Tuning a minibinder against a LexA DNA-binding domain

The target is a Clostridium protein containing a LexA repressor DNA-binding domain. The site considered here spans parts of its helices and adjoining loops, mixing basic side chains with small polar and nonpolar ones.

Target sequence: MLTEKQQEILDIIKNYIGKEKISPTVREIGKLAGLASTSSVHAHIERLERKGYIYRSSNCPRSIRIKDNI

Starting binder sequence: SMLRRMMRMYAEWLEEEPPRDEFDLRDALHDAADEFGIYDPERAREIYHRVMAEVLGEDVDRIRRMSDREIWELVREDVEDFIRRLRRLVE

The complexes are modeled, and every binding outcome is a prediction drawn from them, not a measurement. The 91-residue starting binder has no reliable placement on the target. Each step alters the best design so far, called the current lead. Replacements always refer to the binder.

What follows from changing aspartate 21 to asparagine, histidine 30 to phenylalanine and aspartate 40 to glutamate?

Prediction: Computed binding goes down. Neither version docks convincingly, so no contacts explain the effect of these loop and helix 2 replacements. The starting design remains the current lead.

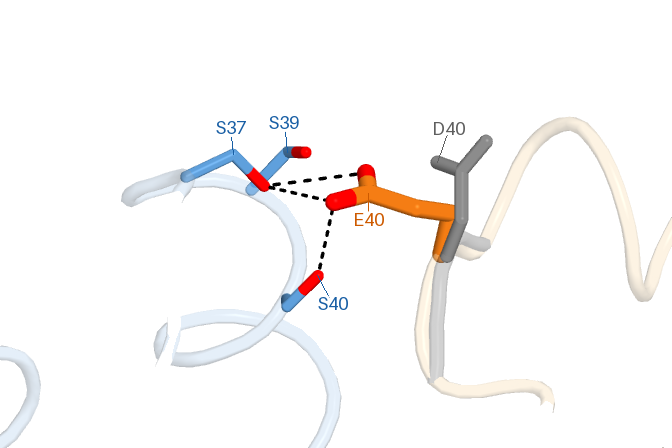
Aspartate 40 to glutamate appears near target Ser37, Ser39 and Ser40, with the old side chain gray, the new one orange and target residues blue. The close-ups each come from a single predicted structure, whose polar contacts are dashed; only those that persist from model to model count as bonds in the text.

How does the binder fare with arginine 26 to phenylalanine, aspartate 27 to serine and aspartate 40 to isoleucine?

Prediction: Computed binding goes down. Helix 2 and the following loop shed charges, but placement stays uncertain and the cause is unclear. The replacements are dropped.

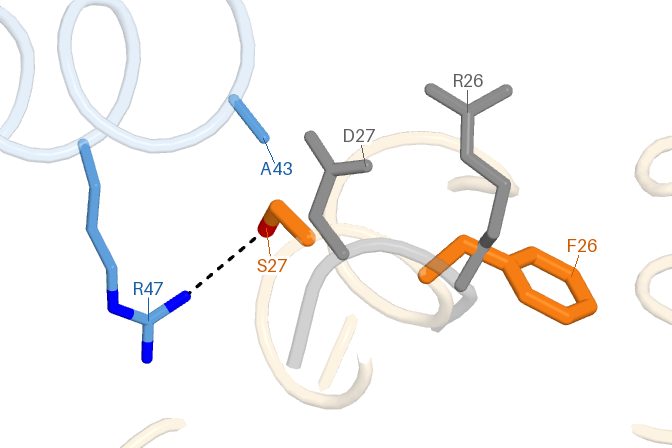
Arginine 26 to phenylalanine and aspartate 27 to serine are overlaid near target Ala43 and Arg47.

What about aspartate 24 to leucine, aspartate 40 to glutamate and proline 41 to alanine?

Prediction: Computed binding goes up, giving a new current lead with a defined placement. Loop residue Glu40 rests against target Leu35 and Ala36, hydrogen bonding to the Ala36 backbone and Ser40. In helix 3, Ala41 touches target Ser40 and forms a backbone hydrogen bond with it, plausibly helped by the amide hydrogen that proline lacks. Leu24 makes no lasting contact. Glutamate also appears in the first step, so its benefit, if any, depends on context.

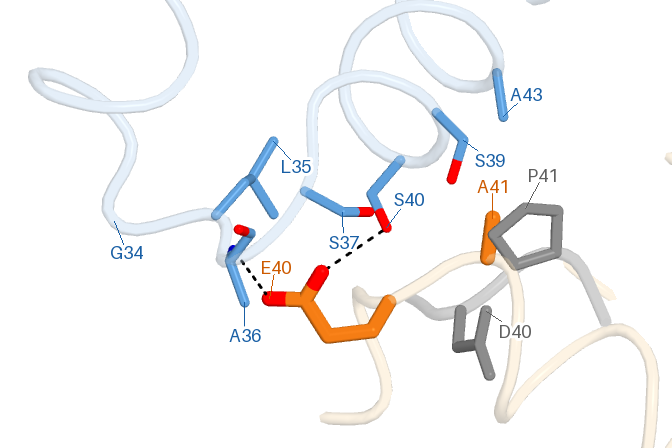
Aspartate 40 to glutamate and proline 41 to alanine are shown with target Leu35, Ala36 and Ser40.

What comes of arginine 26 to lysine, aspartate 34 to glutamate and glutamate 42 to isoleucine?

Prediction: Computed binding goes down sharply, docking becomes uncertain, and the current lead stays. In helix 2, Asp34 hydrogen bonds to target Thr3 and forms a salt bridge with Arg47, an arrangement a longer acid may not fit. Binder Arg26 lies near the similarly charged target Arg50, while Glu42 has no persistent partner.

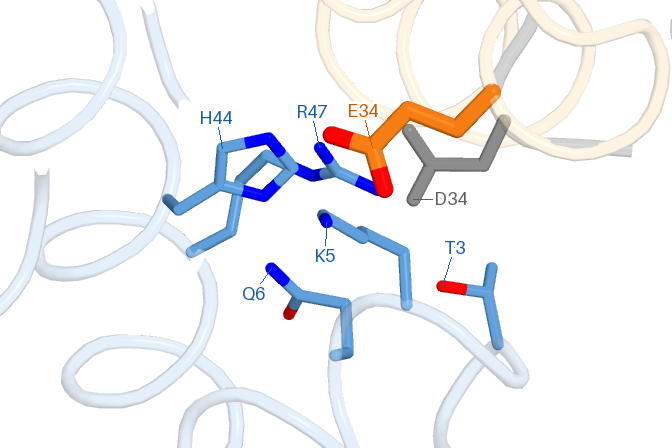
Aspartate 34 to glutamate is overlaid on the earlier complex near target Thr3 and Arg47.

How do glutamate 16 to arginine and glutamate 22 to proline affect the design?

Prediction: Computed binding goes up substantially, and both are kept. Neither glutamate holds a target contact, but Arg16 in helix 1 reaches target Met1, and binder Trp13 gains contact with Thr3. Pro22 has no steady partner, though it may stabilize the start of helix 2. Their separate contributions are unknown.

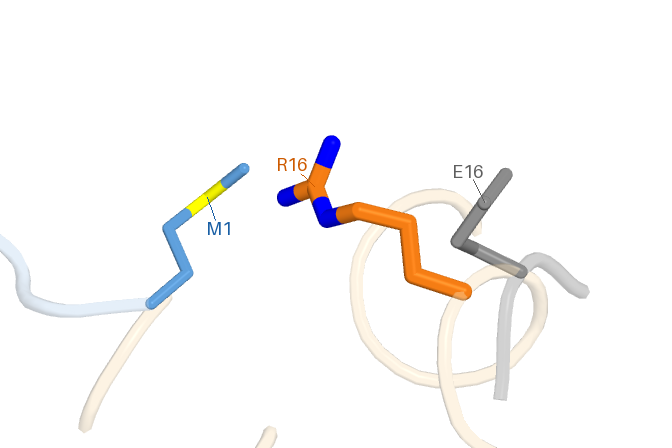
Glutamate 16 to arginine is shown beside target Met1.

What happens with aspartate 27 to glutamate, tyrosine 39 to valine and alanine 41 to glutamine?

Prediction: Computed binding goes down steeply, leaving no dependable placement, and the set is discarded. In the current lead, Asp27 forms a salt bridge with target Arg50, and loop residue Tyr39 leans on Lys5 while its backbone hydrogen bonds to His44. Glutamate may misplace the charge, valine offers less surface than a ring, and glutamine could crowd target Ser40.

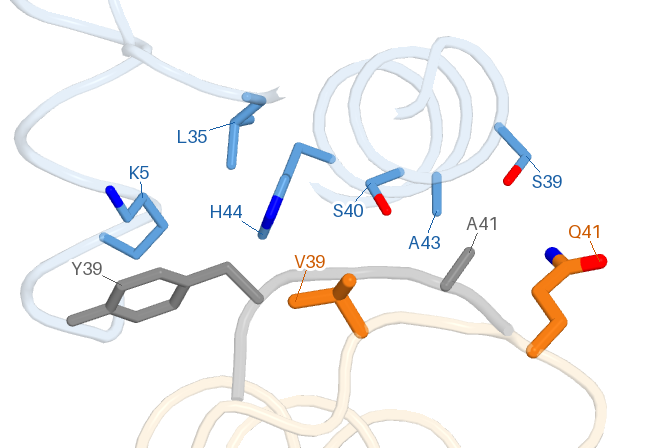
Tyrosine 39 to valine and alanine 41 to glutamine appear near target Lys5, Ser40 and His44.

Where do aspartate 31 to phenylalanine, tyrosine 39 to leucine and glutamate 40 to proline take the binder?

Prediction: Computed binding goes down by a wide margin and docking is unresolved, so the current lead stands. Asp31 in helix 2 touches target Thr3 and forms salt bridges with Arg47 and Lys51, which phenylalanine cannot do. The loop also loses its ring against target Lys5 and its hydrogen-bonding acid. Any of these losses could matter.

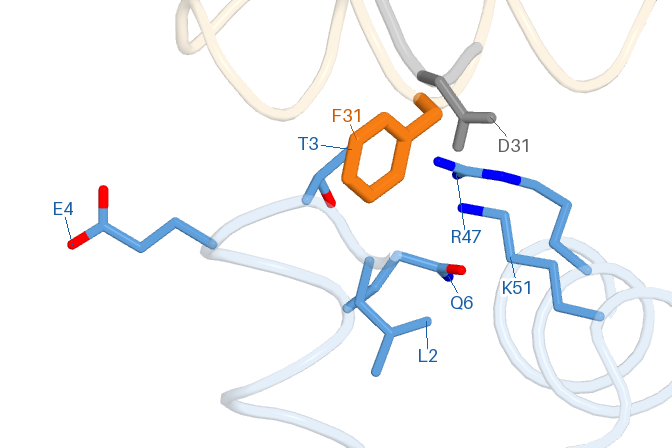
Aspartate 31 to phenylalanine is overlaid on the earlier complex near target Thr3, Arg47 and Lys51.

What is the effect of methionine 9 to lysine, tryptophan 13 to phenylalanine and histidine 30 to phenylalanine?

Prediction: Computed binding holds about level, and the current lead is unchanged. Phe30 lies against target Arg47, as histidine does. In helix 1, the smaller Phe13 loses tryptophan's contacts with target Met1 and Thr3, and binder Arg16 also leaves Met1. Position 9 has no regular partner in either form.

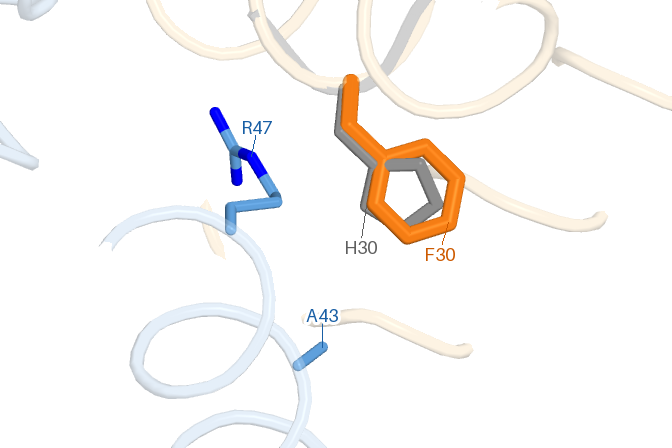
Histidine 30 to phenylalanine is shown with target Ala43 and Arg47.

How does the design respond to arginine 16 to glutamate, glutamate 40 to aspartate and alanine 41 to proline?

Prediction: Computed binding goes down heavily, with placement again uncertain, so these returns to starting residues are dropped. Arginine's contact with target Met1 is given up, aspartate may be too short to reach Ala36 and Ser40, and proline cannot donate a backbone hydrogen bond.

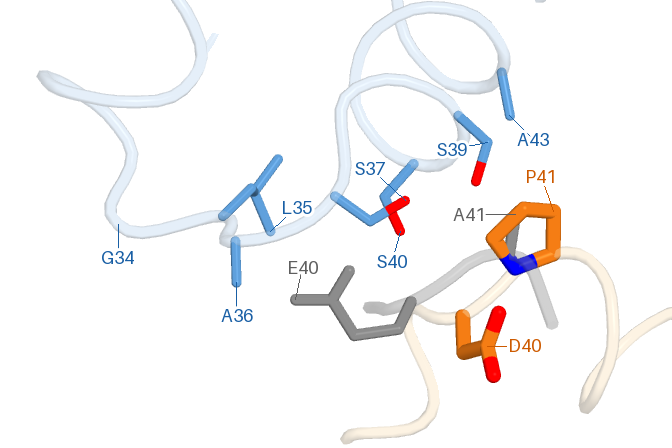
Glutamate 40 to aspartate and alanine 41 to proline appear near target Leu35, Ala36 and Ser40.

What results from methionine 9 to lysine, histidine 30 to phenylalanine and glutamate 91 to aspartate?

Prediction: Computed binding goes up, and this becomes the current lead. Phe30 preserves histidine's contact with target Arg47, while position 9 and terminal position 91 stay uninvolved, so contacts do not explain the gain. Comparison with the eighth step suggests that retaining Trp13 helps, although Asp91 also differs.

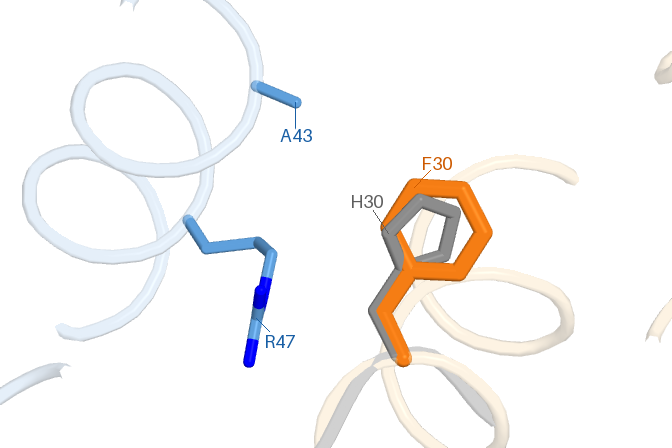
Histidine 30 to phenylalanine is drawn beside target Ala43 and Arg47.

What do phenylalanine 23 to methionine, aspartate 31 to glutamate and glutamate 40 to serine bring?

Prediction: Computed binding goes down markedly, no clear docking survives, and none is kept. Phe23 in helix 2 lies against target Arg50, where a flat ring may suit better than a flexible chain. Glutamate could overshoot Asp31's pairing with target Arg47 and Lys51, while serine probably cannot match Glu40's reach.

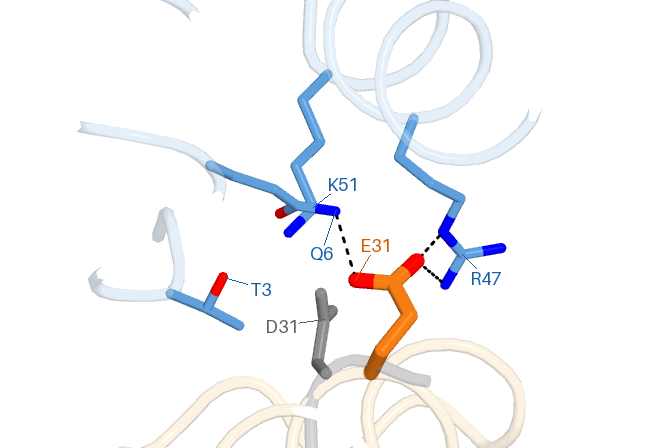
Aspartate 31 to glutamate is shown near target Thr3, Arg47 and Lys51.

And aspartate 27 to asparagine, aspartate 31 to glutamate and glutamate 40 to glutamine?

Prediction: Computed binding goes down a long way and placement becomes doubtful, leaving the current lead intact. The amides retain roughly the same shapes but lack charge, which rules out Asp27's salt bridge to target Arg50. Glu31 recurs from the previous step, so neutralization alone cannot be blamed.

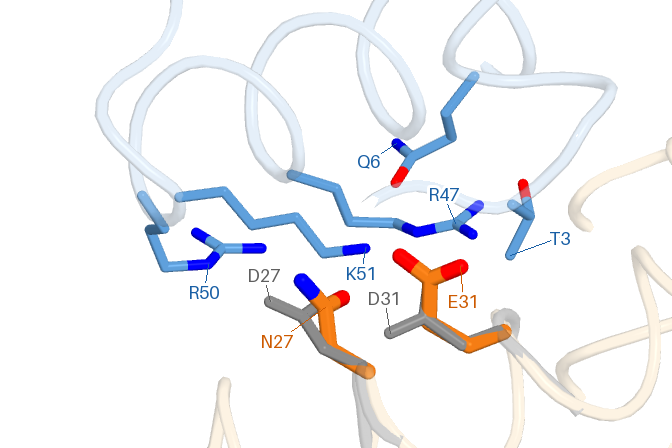
Aspartate 27 to asparagine and aspartate 31 to glutamate are overlaid near target Arg47, Arg50 and Lys51.

What is the outcome of aspartate 21 to asparagine, alanine 41 to serine and arginine 43 to alanine?

Prediction: Computed binding goes up, and all are carried forward. Ser41 keeps alanine's interactions with target Ser40 and adds a hydrogen bond to Ser39, so a small hydroxyl seems suited to this polar spot. Binder positions 21 and 43 have no lasting contacts before or after, but may contribute indirectly.

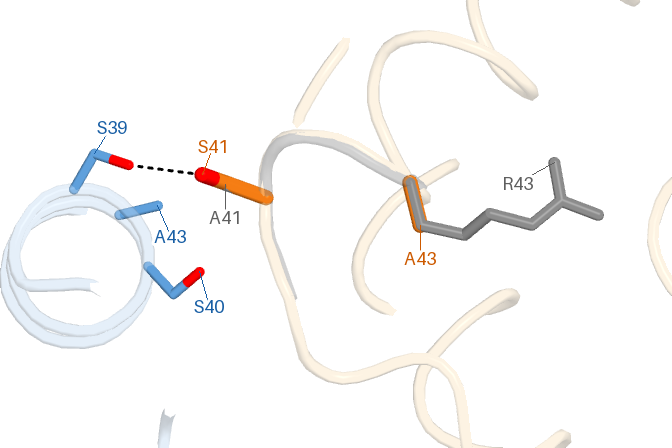
Alanine 41 to serine and arginine 43 to alanine appear with target Ser39, Ser40 and Ala43.

How do arginine 26 to aspartate and glutamate 40 to tryptophan play out?

Prediction: Computed binding goes down greatly, docking is ambiguous, and the current lead remains. Aspartate removes the like-charge pairing with target Arg50, but any benefit is hidden. Bulky tryptophan probably cannot reproduce Glu40's hydrogen bonds to target Ala36 and Ser40.

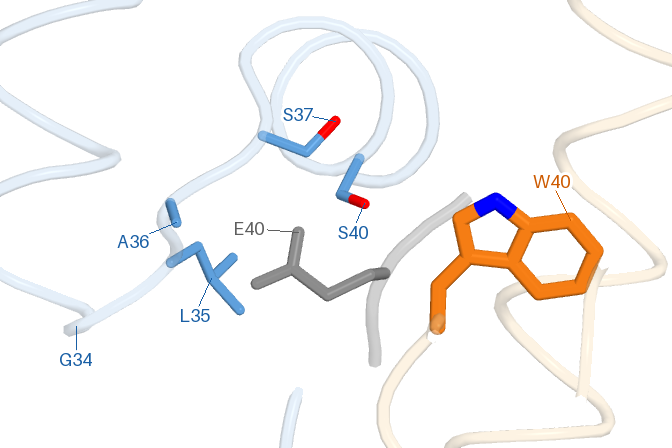
Glutamate 40 to tryptophan is shown near target Leu35, Ala36 and Ser40.

What follows aspartate 27 to serine, phenylalanine 30 to methionine and aspartate 34 to leucine?

Prediction: Computed binding goes down severely, the binder has no settled position, and the replacements are dropped. Helix 2 loses the acids paired with target Arg50 and Arg47, plus the ring now resting on Ala43 and Arg47. Leucine's side chain also cannot hydrogen bond to target Thr3.

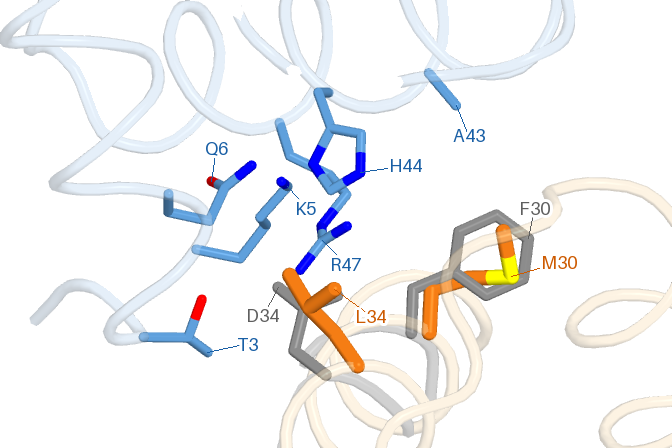
Phenylalanine 30 to methionine and aspartate 34 to leucine are overlaid near target Thr3, Ala43 and Arg47.

What happens with tryptophan 13 to tyrosine and arginine 26 to lysine?

Prediction: Computed binding goes down sharply, with no trustworthy placement, so the current lead holds. Tyrosine may cover target Met1 and Thr3 less well than tryptophan. However, Lys26 also features in the fourth step's large drop, suggesting arginine matters beside target Arg50 for reasons the contacts leave unexplained.

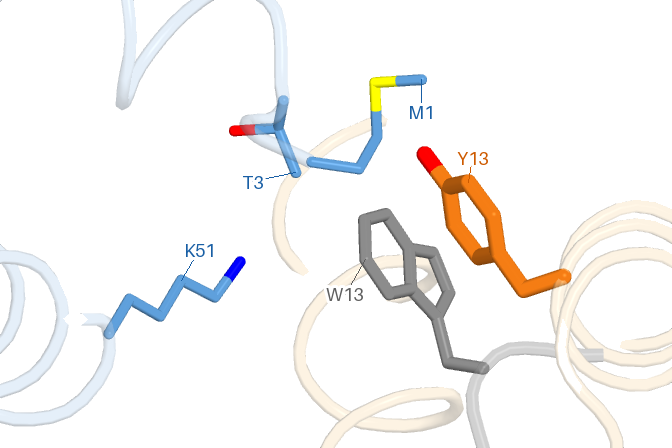
Tryptophan 13 to tyrosine is shown with target Met1, Thr3 and Lys51.

What comes of aspartate 27 to leucine, phenylalanine 30 to leucine and tyrosine 39 to methionine?

Prediction: Computed binding goes down considerably, a large loss that leaves docking uncertain, and none is retained. The salt bridge to target Arg50 becomes impossible, and the rings against Arg47 and Lys5 disappear. Aliphatic side chains seem a poor match for this basic surface.

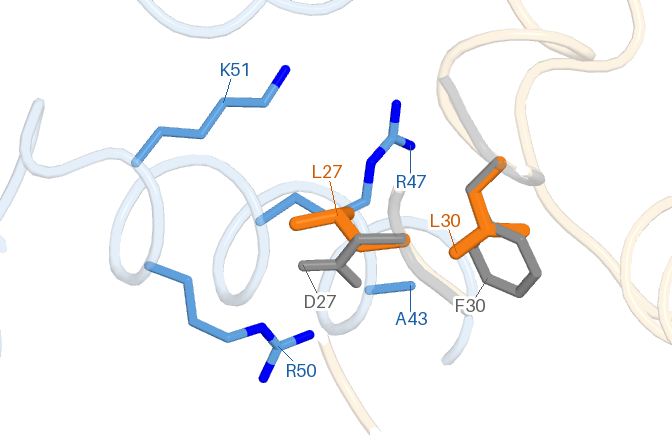
Aspartate 27 to leucine and phenylalanine 30 to leucine are overlaid near target Ala43, Arg47 and Arg50.

The best design comes from the thirteenth step, with a confidently modeled interface and computed binding far above the start.

Final binder sequence: SMLRRMMRKYAEWLEREPPRNPFLLRDALFDAADEFGIYESEAAREIYHRVMAEVLGEDVDRIRRMSDREIWELVREDVEDFIRRLRRLVD

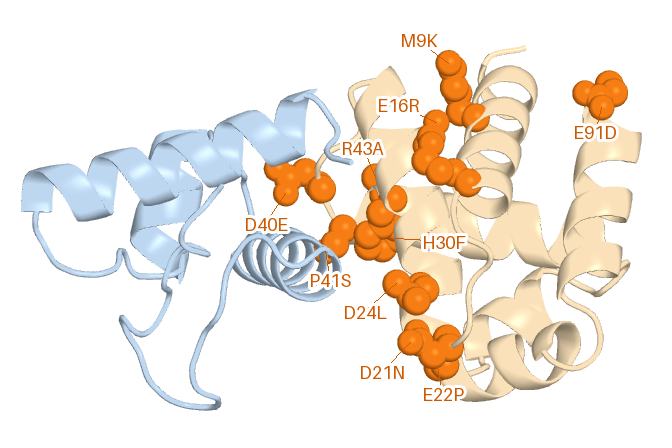
The final complex shows the target in pale blue, the binder in pale orange and side chains differing from the start as orange spheres.

The predictions favor a binder whose helix 2 presents short acids: Asp27 to target Arg50, Asp31 to Arg47 and Lys51, and Asp34 to Arg47 and Thr3. Aromatic binder residues accompany them, with Phe23 on target Arg50, Phe30 on Ala43 and Arg47, and Tyr39 on Lys5. Large side chains, binder Trp13 and Arg16, cover the target's N-terminus. Binder Glu40 supplies an acid long enough to reach target Ala36 and Ser40, while small, polar Ser41 meets Ser39 and Ser40.

The predictions disfavor lengthening or neutralizing those aspartates, trading the rings for aliphatic chains, shrinking Trp13, replacing Glu40 or Arg26, and putting proline or glutamine at position 41. Because every step combines replacements, these individual preferences remain inferences.